A minibinder on ribose-5-phosphate isomerase, mutation by mutation

Target, ribose-5-phosphate isomerase from an unclassified candidate division Zixibacteria bacterium (possibly one domain of it): MARRQYHVYVIKLDEGFALTRAAKEANPDMNADKECLYVGYSSKTPEARFEEHTAGRRSKKGFPLYSRKVRKWGLCLLPEMYEDYNPIKSRGEAIKLEKKLTRRFRRQGYTVWSN
Binder, the 94-residue starting minibinder: NEEEKKKFIAIIVIRIFYFLNADEAIKALKEELKKATDPSERKAAEILIEVFEAIKRDELDPEKVKRFAAELAKNYEGALKVTRRVIEKAKRER

This is the structural model for those sequences.
Amino acid sequence: MARRQYHVYVIKLDEGFALTRAAKEANPDMNADKECLYVGYSSKTPEARFEEHTAGRRSKKGFPLYSRKVRKWGLCLLPEMYEDYNPIKSRGEAIKLEKKLTRRFRRQGYTVWSN
Amino acid sequence: NEEEKKKFIAIIVIRIFYFLNADEAIKALKEELKKATDPSERKAAEILIEVFEAIKRDELDPEKVKRFAAELAKNYEGALKVTRRVIEKAKRER
């Protein structure tokens, strides 16, 4: 039994996401010159988690294991934006960091989606 | 290129959204379409109406955005002029 570790990650989204109503509502300060990002956390590695999103994987009970935004708009991971934070010892710390990064990127003008 | 075209349409949409919601934007663009005599302005207004209709219905995806961006870029000057007039009118009414 391995000790559970957590990871934050950032996915580049297609720039068309900035045109959506959801993007506008979540990002009043968005800047067209800045990238569109998804910020998340997982007990899986960022690479494994990204694959779940893009493949549209579901649990055994049929629940989506993916973000609809990432499945529709996701392009690639941006390790340079998150790799130094990982691994994270607790889920609570990962959630706090996910929220902190989301707020920070939005203040910098990025268009950010997060669940 | 494709990236520049997507940036252009994003700038246009973000600028209009600063002042108008989707319904207001569609209304203003239809008014511009009625007035415009320049083919580039008319085509740009038509494209932007379709864009805001898609936004309203949550029907955008990467391929649709790519197509809209390419079509709008063919009417670059008209898009700038129509957008300026829509925003200027919205500012006067705030």

The site on the target is a mix of charge and grease. Asp14, Glu15 and Asp33 are acidic, Arg21, Lys24 and Lys72 are basic, and Ala18, Leu19, Met30, Ala32 and Trp73 offer nonpolar surface. The binder covers it mainly with helix 1, helped by helix 3, helix 4 and the loop between them. At the start, binder Ile9, Val13, Ile55, Leu60 and Val65 all touch target Leu19, while binder Lys6 and Lys7 form salt bridges with target Asp14 and Asp33.

The structures and the binding outcomes here all come from computation; nothing has been measured in a lab. Each mutant is compared with the baseline, the best-ranked design so far, which at first is the starting binder.

Problem: Ile11 sits on helix 1 of the binder. What does trimming it slightly, with p.Ile11Val, do?

Solution: The mutant comes out level with the baseline by the score, so the baseline stays. Ile11 rests against target Ala32, and Val11 does the same. The two side chains are both nonpolar and differ little in size, which probably explains the tie.

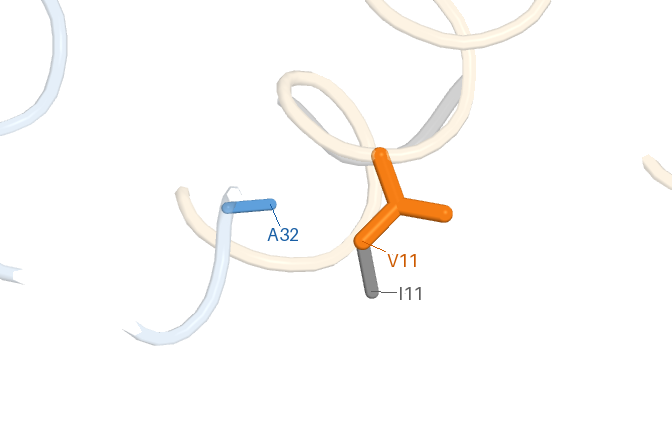
p.Ile11Val beside target Ala32, with the old side chain in gray, the new one in orange and the target in blue. Only one of the repeated predictions is pictured each time, with dashes for its possible hydrogen bonds; the text goes by what most predictions agree on, which may be fewer bonds.

Problem: What if three nonpolar positions change at once, with p.Val13Met and p.Phe17Tyr on helix 1 and p.Val65Ile on helix 4?

Solution: The calculation neither favors nor disfavors this mutant, and the baseline is kept. Met13 still covers target Leu19, and Ile65 keeps Val65's contacts with Gly16, Leu19 and Trp73. Tyr17 holds on to Lys24, adds Leu19 and gains a hydrogen bond from its backbone to Lys24. But the pose shifts, and the Lys6 salt bridge with Asp14 disappears, as do the contacts of Ile9 with Leu19 and Ile11 with Ala32. Gains and losses may cancel, though the separate effects can't be told apart.

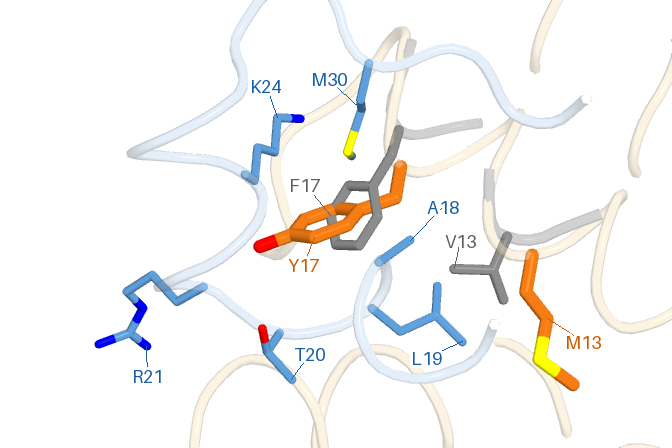
p.Phe17Tyr and p.Val13Met near target Leu19, Lys24 and Met30, with the old binder laid onto the new pose.

Problem: Lys56, on helix 3, sits near a basic target residue. Does swapping its charge for grease, with p.Lys56Ile, matter?

Solution: By the model, the mutant is about as likely to bind as the baseline, which doesn't change. Lys56 only grazes target Arg21, and so does Ile56. With so little contact either way, a small effect is unsurprising.

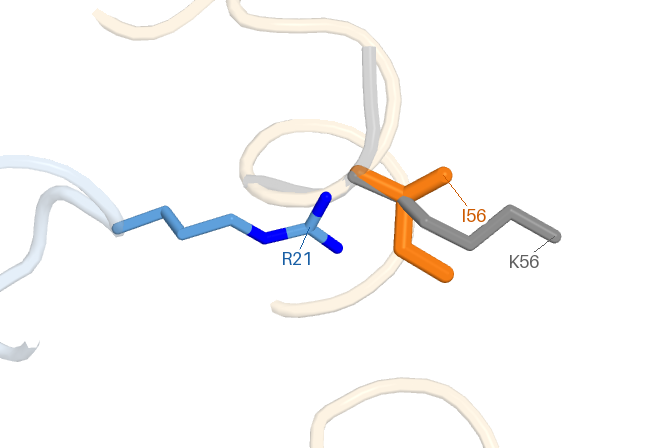
p.Lys56Ile beside target Arg21.

Problem: Pro62 opens helix 4. Can a large aromatic replace it, as in p.Pro62Tyr?

Solution: This is a large predicted loss, and the mutant is dropped. In the baseline, Pro62 lies against target Asp14, Lys72 and Trp73. The model can't place the mutant reliably, so its contacts can't be read or used to explain the drop. One possibility is that tyrosine is simply too bulky for a spot that holds a compact proline.

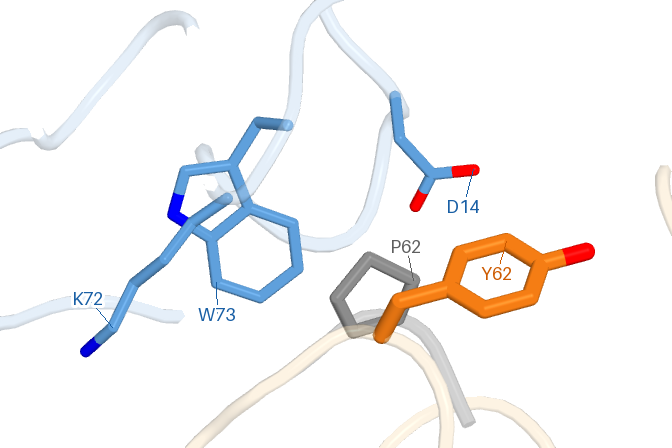
p.Pro62Tyr near target Asp14, Lys72 and Trp73.

Problem: Glu3, on helix 1, sits close to target Glu15, like charge facing like. Does p.Glu3Tyr help, made together with p.Lys56Gln on helix 3?

Solution: The score puts the mutant on a par with the baseline, which stays in place. Tyr3 now lies against Glu15, and the backbone of residue 56 forms a hydrogen bond with target Arg21. Removing the repulsion looks sensible on paper, yet the pair brings no visible benefit, and the contacts don't say why.

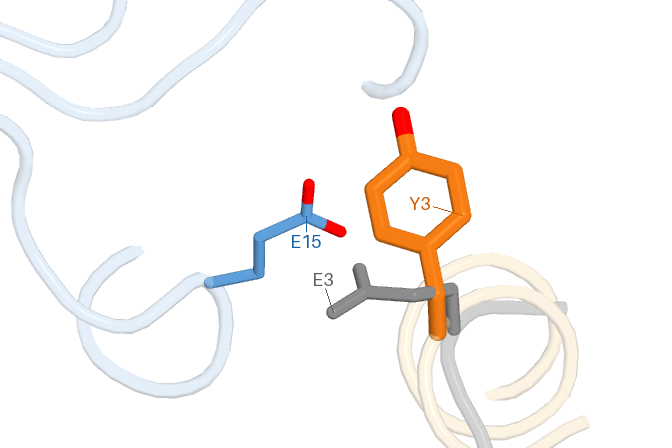
p.Glu3Tyr beside target Glu15.

Problem: Leu60, in the loop before helix 4, touches both Leu19 and Trp73 of the target. Would a bigger ring do more, as in p.Leu60Trp?

Solution: The mutant is far less likely to bind, by the model, and isn't kept. Trp60 retains both contacts and the backbone hydrogen bond to Lys72, and its side chain adds a hydrogen bond to the backbone of Gly16. Around it, though, Ile9 and Val65 lose Leu19, and Pro62 loses Asp14. The extra bulk may be disturbing its neighbors, though these changes seem modest for so large a drop.

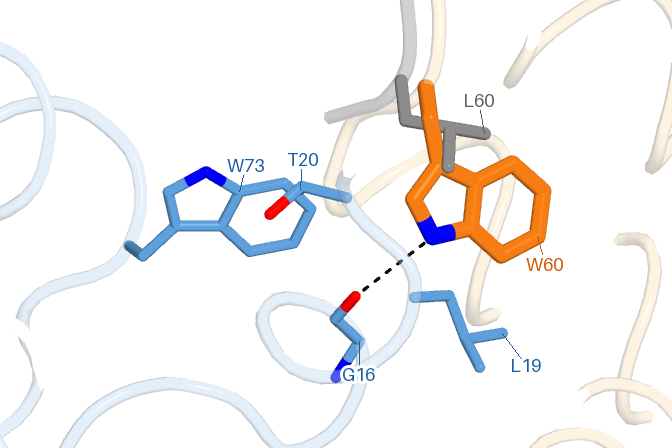
p.Leu60Trp near target Gly16, Leu19, Thr20 and Trp73.

Problem: What does p.Phe17Tyr on helix 1 do alone, without the two mutations that accompanied it earlier?

Solution: It is favored by the calculation and becomes the new baseline, so Tyr17 is carried forward. Phe17 lies against target Lys24, and Tyr17 does too, with no new contact listed. The added hydroxyl makes the ring more polar, which may suit a spot beside a lysine, but the contacts themselves don't account for the gain.

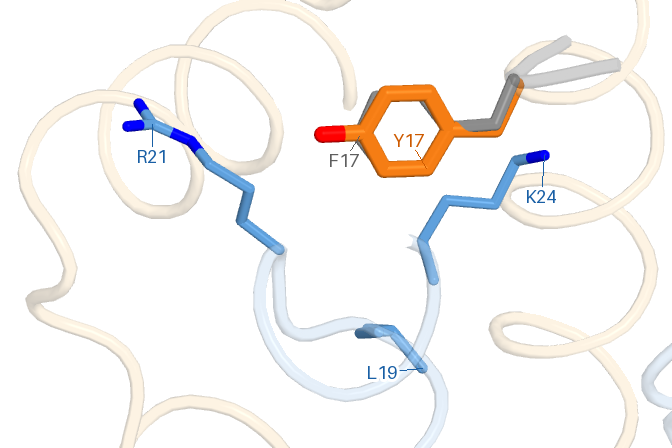
p.Phe17Tyr near target Leu19, Arg21 and Lys24.

Problem: How much of helix 1's bulk can go? This mutant combines p.Ile9Val, p.Ile14Ser and p.Tyr17Leu.

Solution: It is far inferior by the score, and the baseline holds. Val9 still touches target Leu19 and Leu17 still touches Lys24, but Ser14 loses Ile14's contacts with Met30 and Ala32. Ile55 also lets go of Leu19. New polar contacts appear, including a salt bridge from Glu3 to target Lys12, without rescuing the prediction. A small, polar serine is a poor match for nonpolar neighbors, though the trio can't be split into separate effects.

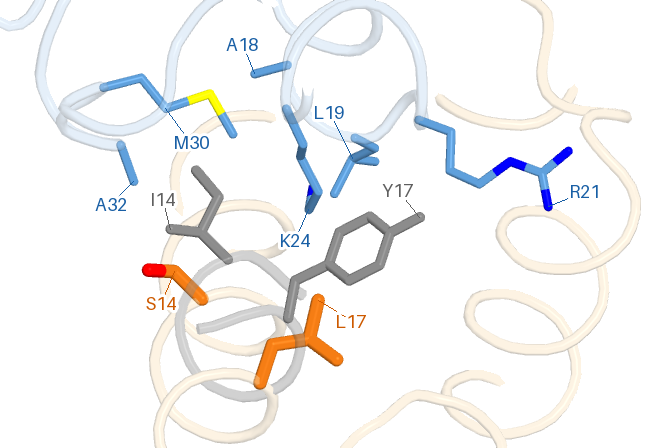
p.Tyr17Leu and p.Ile14Ser near target Leu19, Lys24, Met30 and Ala32.

Problem: Asp61, in the loop before helix 4, sits against target Lys72. Can it become nonpolar, with p.Asp61Leu?

Solution: The calculation strongly disfavors it, so Asp61 remains. Leu61 still touches Lys72, but the neighboring Pro62 loses Asp14. Leucine also gives up a negative charge beside a positive one, which is the likeliest reason for the loss.

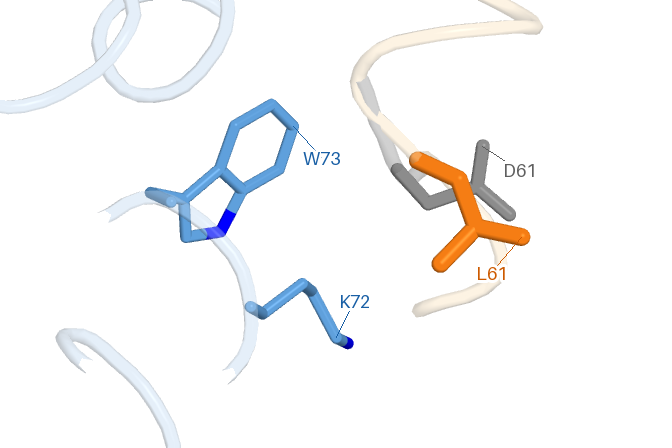
p.Asp61Leu near target Lys72 and Trp73.

Problem: Tyr17 faces a lysine. Would an acid serve better there, as in p.Tyr17Glu?

Solution: No: the mutant is less likely to bind, by the model, and the baseline keeps its tyrosine. Glu17 does form a salt bridge with target Lys24. Meanwhile Ile9 and Ile55 lose Leu19, and Ile11 loses Ala32. The new charge pair apparently doesn't make up for the lost aromatic ring and nonpolar contact.

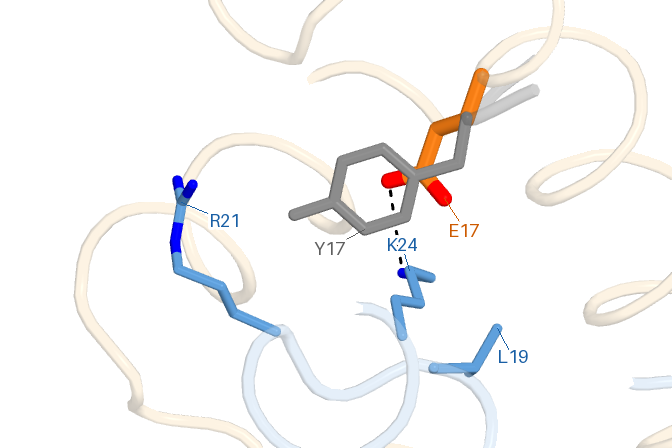
p.Tyr17Glu near target Leu19, Arg21 and Lys24.

Problem: Can helix 3 be made to cover more of the target, with p.Val51Phe, p.Ile55Phe and p.Lys56Glu together?

Solution: The result is a predicted loss, and none of the three is kept. Locally the contacts grow: Phe51 reaches Leu19, Phe55 adds Thr20 and Lys24 to Leu19 and Arg21, and Glu56 forms a salt bridge with Arg21. On helix 1, however, Ile9 loses Leu19, Ile11 loses Ala32 and Ile14 loses Met30. The larger rings may win their contacts at helix 1's expense, but the three effects can't be separated.

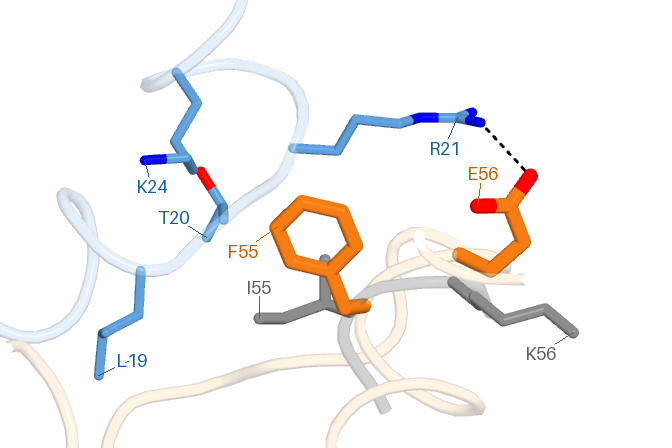
p.Ile55Phe and p.Lys56Glu near target Leu19, Thr20, Arg21 and Lys24.

Problem: Ala10, on helix 1, makes only slight contact with the target. What happens with p.Ala10Lys, paired with p.Ala45Val on helix 3?

Solution: The mutant is superior by the score and becomes the baseline, carrying both mutations. Lys10 forms a salt bridge with target Glu15, a natural pairing of opposite charges. Arg15 gains one with Asp33, and Ile14 reaches Ala18 and Leu19, while Lys6 gives up its salt bridge with Asp14. Residue 45 touches nothing on the target before or after, so Lys10 is the more visible change, but the pair was never separated.

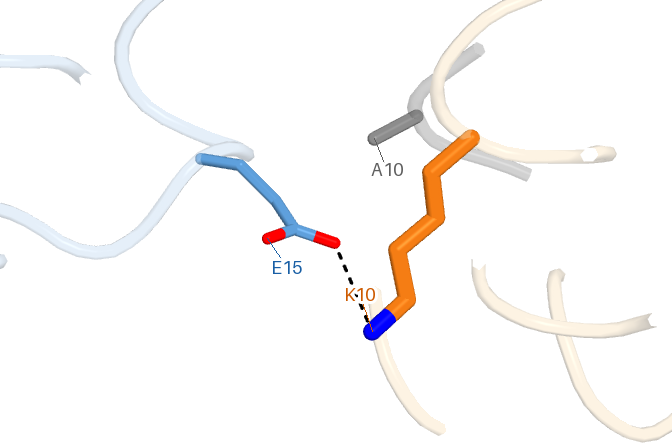
p.Ala10Lys beside target Glu15, with the old binder laid onto the new pose.

Problem: Can residues that don't touch the target matter? This mutant has p.Ile12Val and p.Ile16Met on helix 1 and p.Ile87Leu on helix 5.

Solution: It is more likely to bind than the baseline, by the model, and all three mutations are carried forward. None of these positions meets the target before or after. Elsewhere, Ile14 regains Met30, and Tyr18 settles against Ala18, its side chain forming a hydrogen bond to that residue's backbone. The swaps may subtly adjust the binder's own packing, but the contacts can't confirm it.

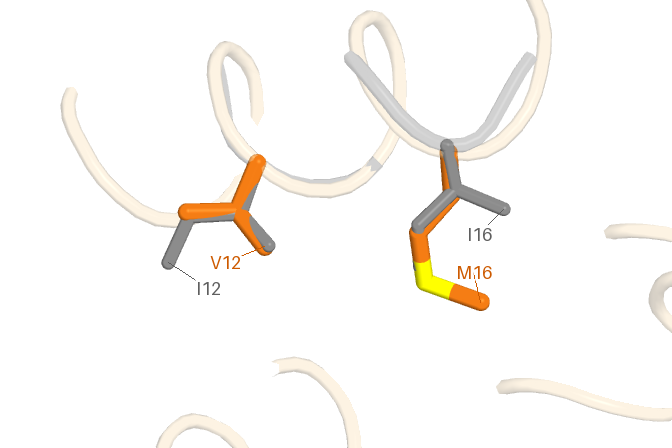
p.Ile12Val and p.Ile16Met, with no target residue close enough to be drawn.

Problem: What if two nonpolar contacts turn polar, with p.Ile55His on helix 3 and p.Pro62Ser on helix 4?

Solution: The predicted loss is large, and the baseline stands. Ile55 normally touches target Leu19, and Pro62 touches Asp14, Lys72 and Trp73. No trustworthy pose emerges for the mutant, so its contacts are unknown. Both changes replace nonpolar surface with polar groups, which may hurt, but the blame can't be divided.

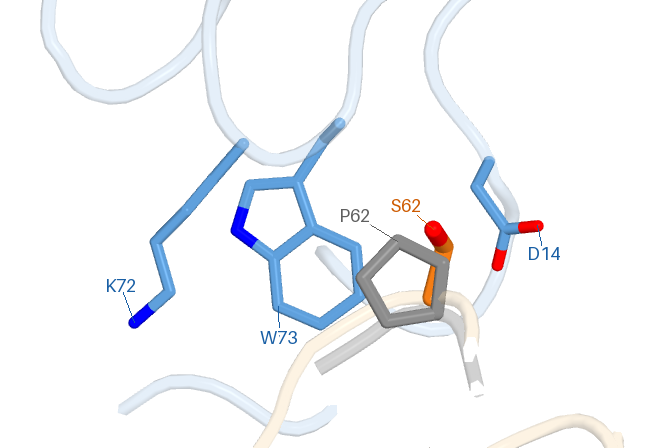
p.Pro62Ser near target Asp14, Lys72 and Trp73.

Problem: Do smaller aliphatic side chains suffice on helix 1, with p.Ile14Val and p.Tyr17Leu?

Solution: The pair is inferior by the score and goes no further. Val14 keeps Met30 and Ala32 but loses Ala18 and Leu19. Leu17 only skims Lys24, where Tyr17 also covers Leu19 and Thr20 and has a backbone hydrogen bond to Lys24. The pose shifts, and the Arg15 salt bridge with Asp33 breaks. Less side-chain bulk probably means less contact, with the two contributions unresolved.

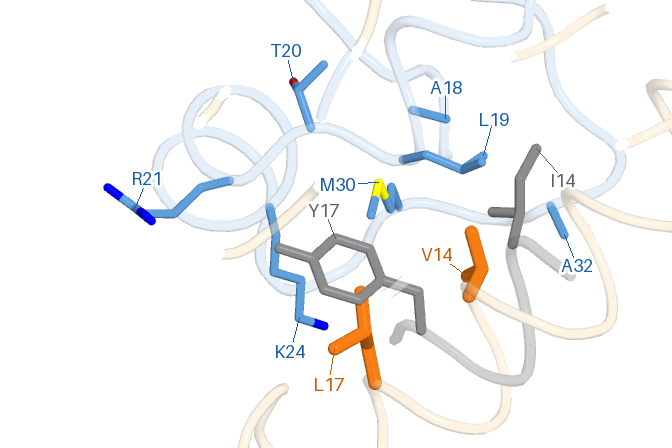
p.Ile14Val and p.Tyr17Leu near target Ala18, Leu19, Lys24, Met30 and Ala32.

Problem: How does the site take new charges, with p.Ile11Glu on helix 1, p.Lys56Arg on helix 3 and p.Pro62Asp on helix 4?

Solution: The calculation disfavors this mutant heavily, and the baseline is unchanged. Again the model offers no dependable pose. Asp62 would put a negative charge where Pro62 meets Asp14, and Glu11 would set one against nonpolar Ala32. Either could be costly, but the trio gives only a joint answer.

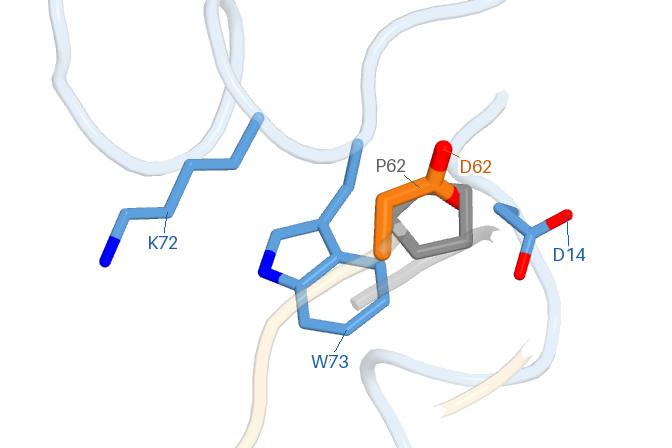
p.Pro62Asp near target Asp14, Lys72 and Trp73.

Problem: Ile14 touches Ala18, Leu19, Met30 and Ala32 of the target. What does a charge do there, as in p.Ile14Glu?

Solution: The mutant is less likely to bind, by the model, and Ile14 stays. Glu14 merely brushes Met30, Asn31 and Ala32. The pose shifts: Lys6 and Lys7 form salt bridges with Asp14 and Asp33, but Arg15 loses its own with Asp33, and Tyr17 loses Leu19. A charged side chain is likely a poor fit for this mostly nonpolar patch.

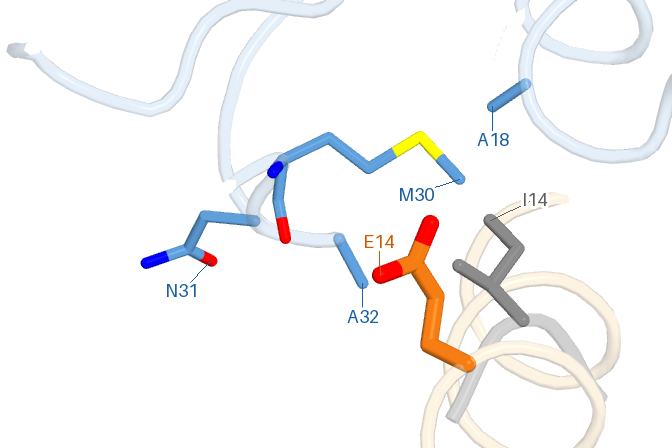
p.Ile14Glu near target Ala18, Met30, Asn31 and Ala32, with the old binder laid onto the new pose.

Problem: Would a large ring fill the same patch better, with p.Ile14Trp alongside p.Tyr18Lys?

Solution: This is another predicted loss, and neither mutation is adopted. Trp14 meets Lys24, Asn27 and Met30 but gives up Ala18, Leu19 and Ala32. Lys18 has no lasting contact, whereas Tyr18 touches Ala18, Lys24 and Met30, and its side chain hydrogen-bonds to the backbones of Ala18 and Lys24. Lysine near Lys24 also sets like charges close together, a plausible part of the cost.

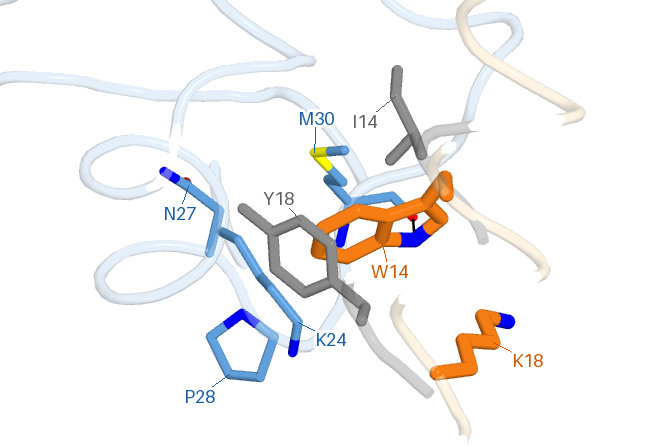
p.Ile14Trp and p.Tyr18Lys near target Lys24, Asn27, Pro28 and Met30, with the old binder laid onto the new pose.

Problem: Finally, what do p.Ile11Asp and p.Tyr17Met on helix 1 do together with p.Val65Lys on helix 4?

Solution: The mutant is much less likely to bind than the baseline, by the model, and is set aside. Asp11 scarcely meets Ala32, Met17 keeps Lys24 but loses Leu19 and Thr20, and Lys65 keeps Gly16 but loses Trp73. Two charges replacing nonpolar side chains probably weaken the greasy contacts, though no single mutation can be blamed.

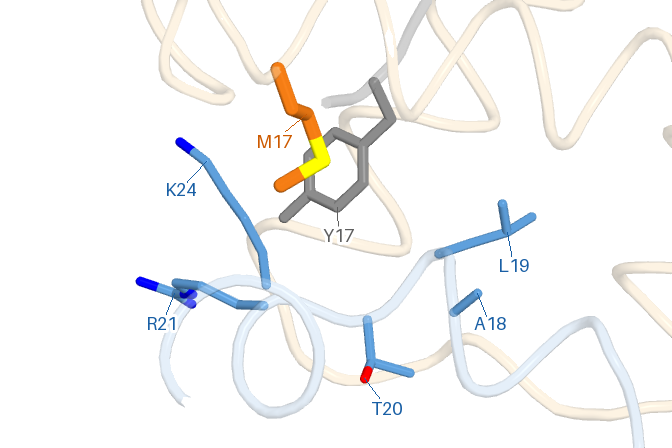
p.Tyr17Met near target Ala18, Leu19, Thr20, Arg21 and Lys24.

The overall best is therefore the baseline carrying p.Phe17Tyr, p.Ala10Lys, p.Ala45Val, p.Ile12Val, p.Ile16Met and p.Ile87Leu. It is far superior to the starting design by the score, and its interface is predicted with confidence.

Final design: NEEEKKKFIKIVVIRMYYFLNADEAIKALKEELKKATDPSERKAVEILIEVFEAIKRDELDPEKVKRFAAELAKNYEGALKVTRRVLEKAKRER

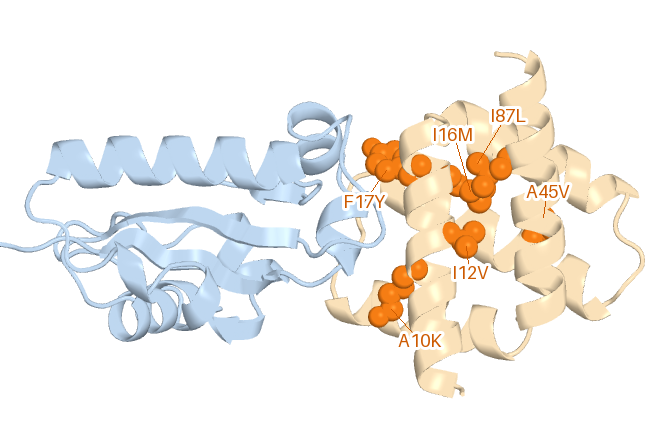
The whole final complex, with the target in pale blue, the binder in pale orange and the side chains that differ from the start as orange spheres.

What does this target want from a binder? The predictions favor a mostly nonpolar helix 1 with a few well-placed charges. Position 14 wants isoleucine, against Ala18, Leu19, Met30 and Ala32: glutamate fails there alone, and valine, serine and tryptophan all appear in losing combinations. Position 17 wants tyrosine, which beats phenylalanine and glutamate in single swaps; leucine and methionine appear only in losing combinations. Position 11 accepts isoleucine or valine, while acids there come only with mutants that fall badly.

Opposite charges help where the target offers them. Lys10 meets Glu15 and Arg15 meets Asp33 in the final design, though Lys10 was tested only with p.Ala45Val. Asp61, beside Lys72, should stay acidic rather than become leucine.

Around helix 4, the predictions favor keeping Leu60 and Pro62. Tryptophan at 60 and tyrosine at 62 each cost a great deal alone, and serine and aspartate at 62 fare no better in combinations. Position 65 seems to suit valine or isoleucine, with lysine seen only in a losing trio. Position 56 is more forgiving, since isoleucine there changes little.

What to avoid, then, is charge on the nonpolar patch, oversized rings at 60 and 62, and the assumption that one new contact makes up for several lost ones. Residues away from the target deserve attention too: three such swaps together brought a predicted gain that the contacts only partly explain.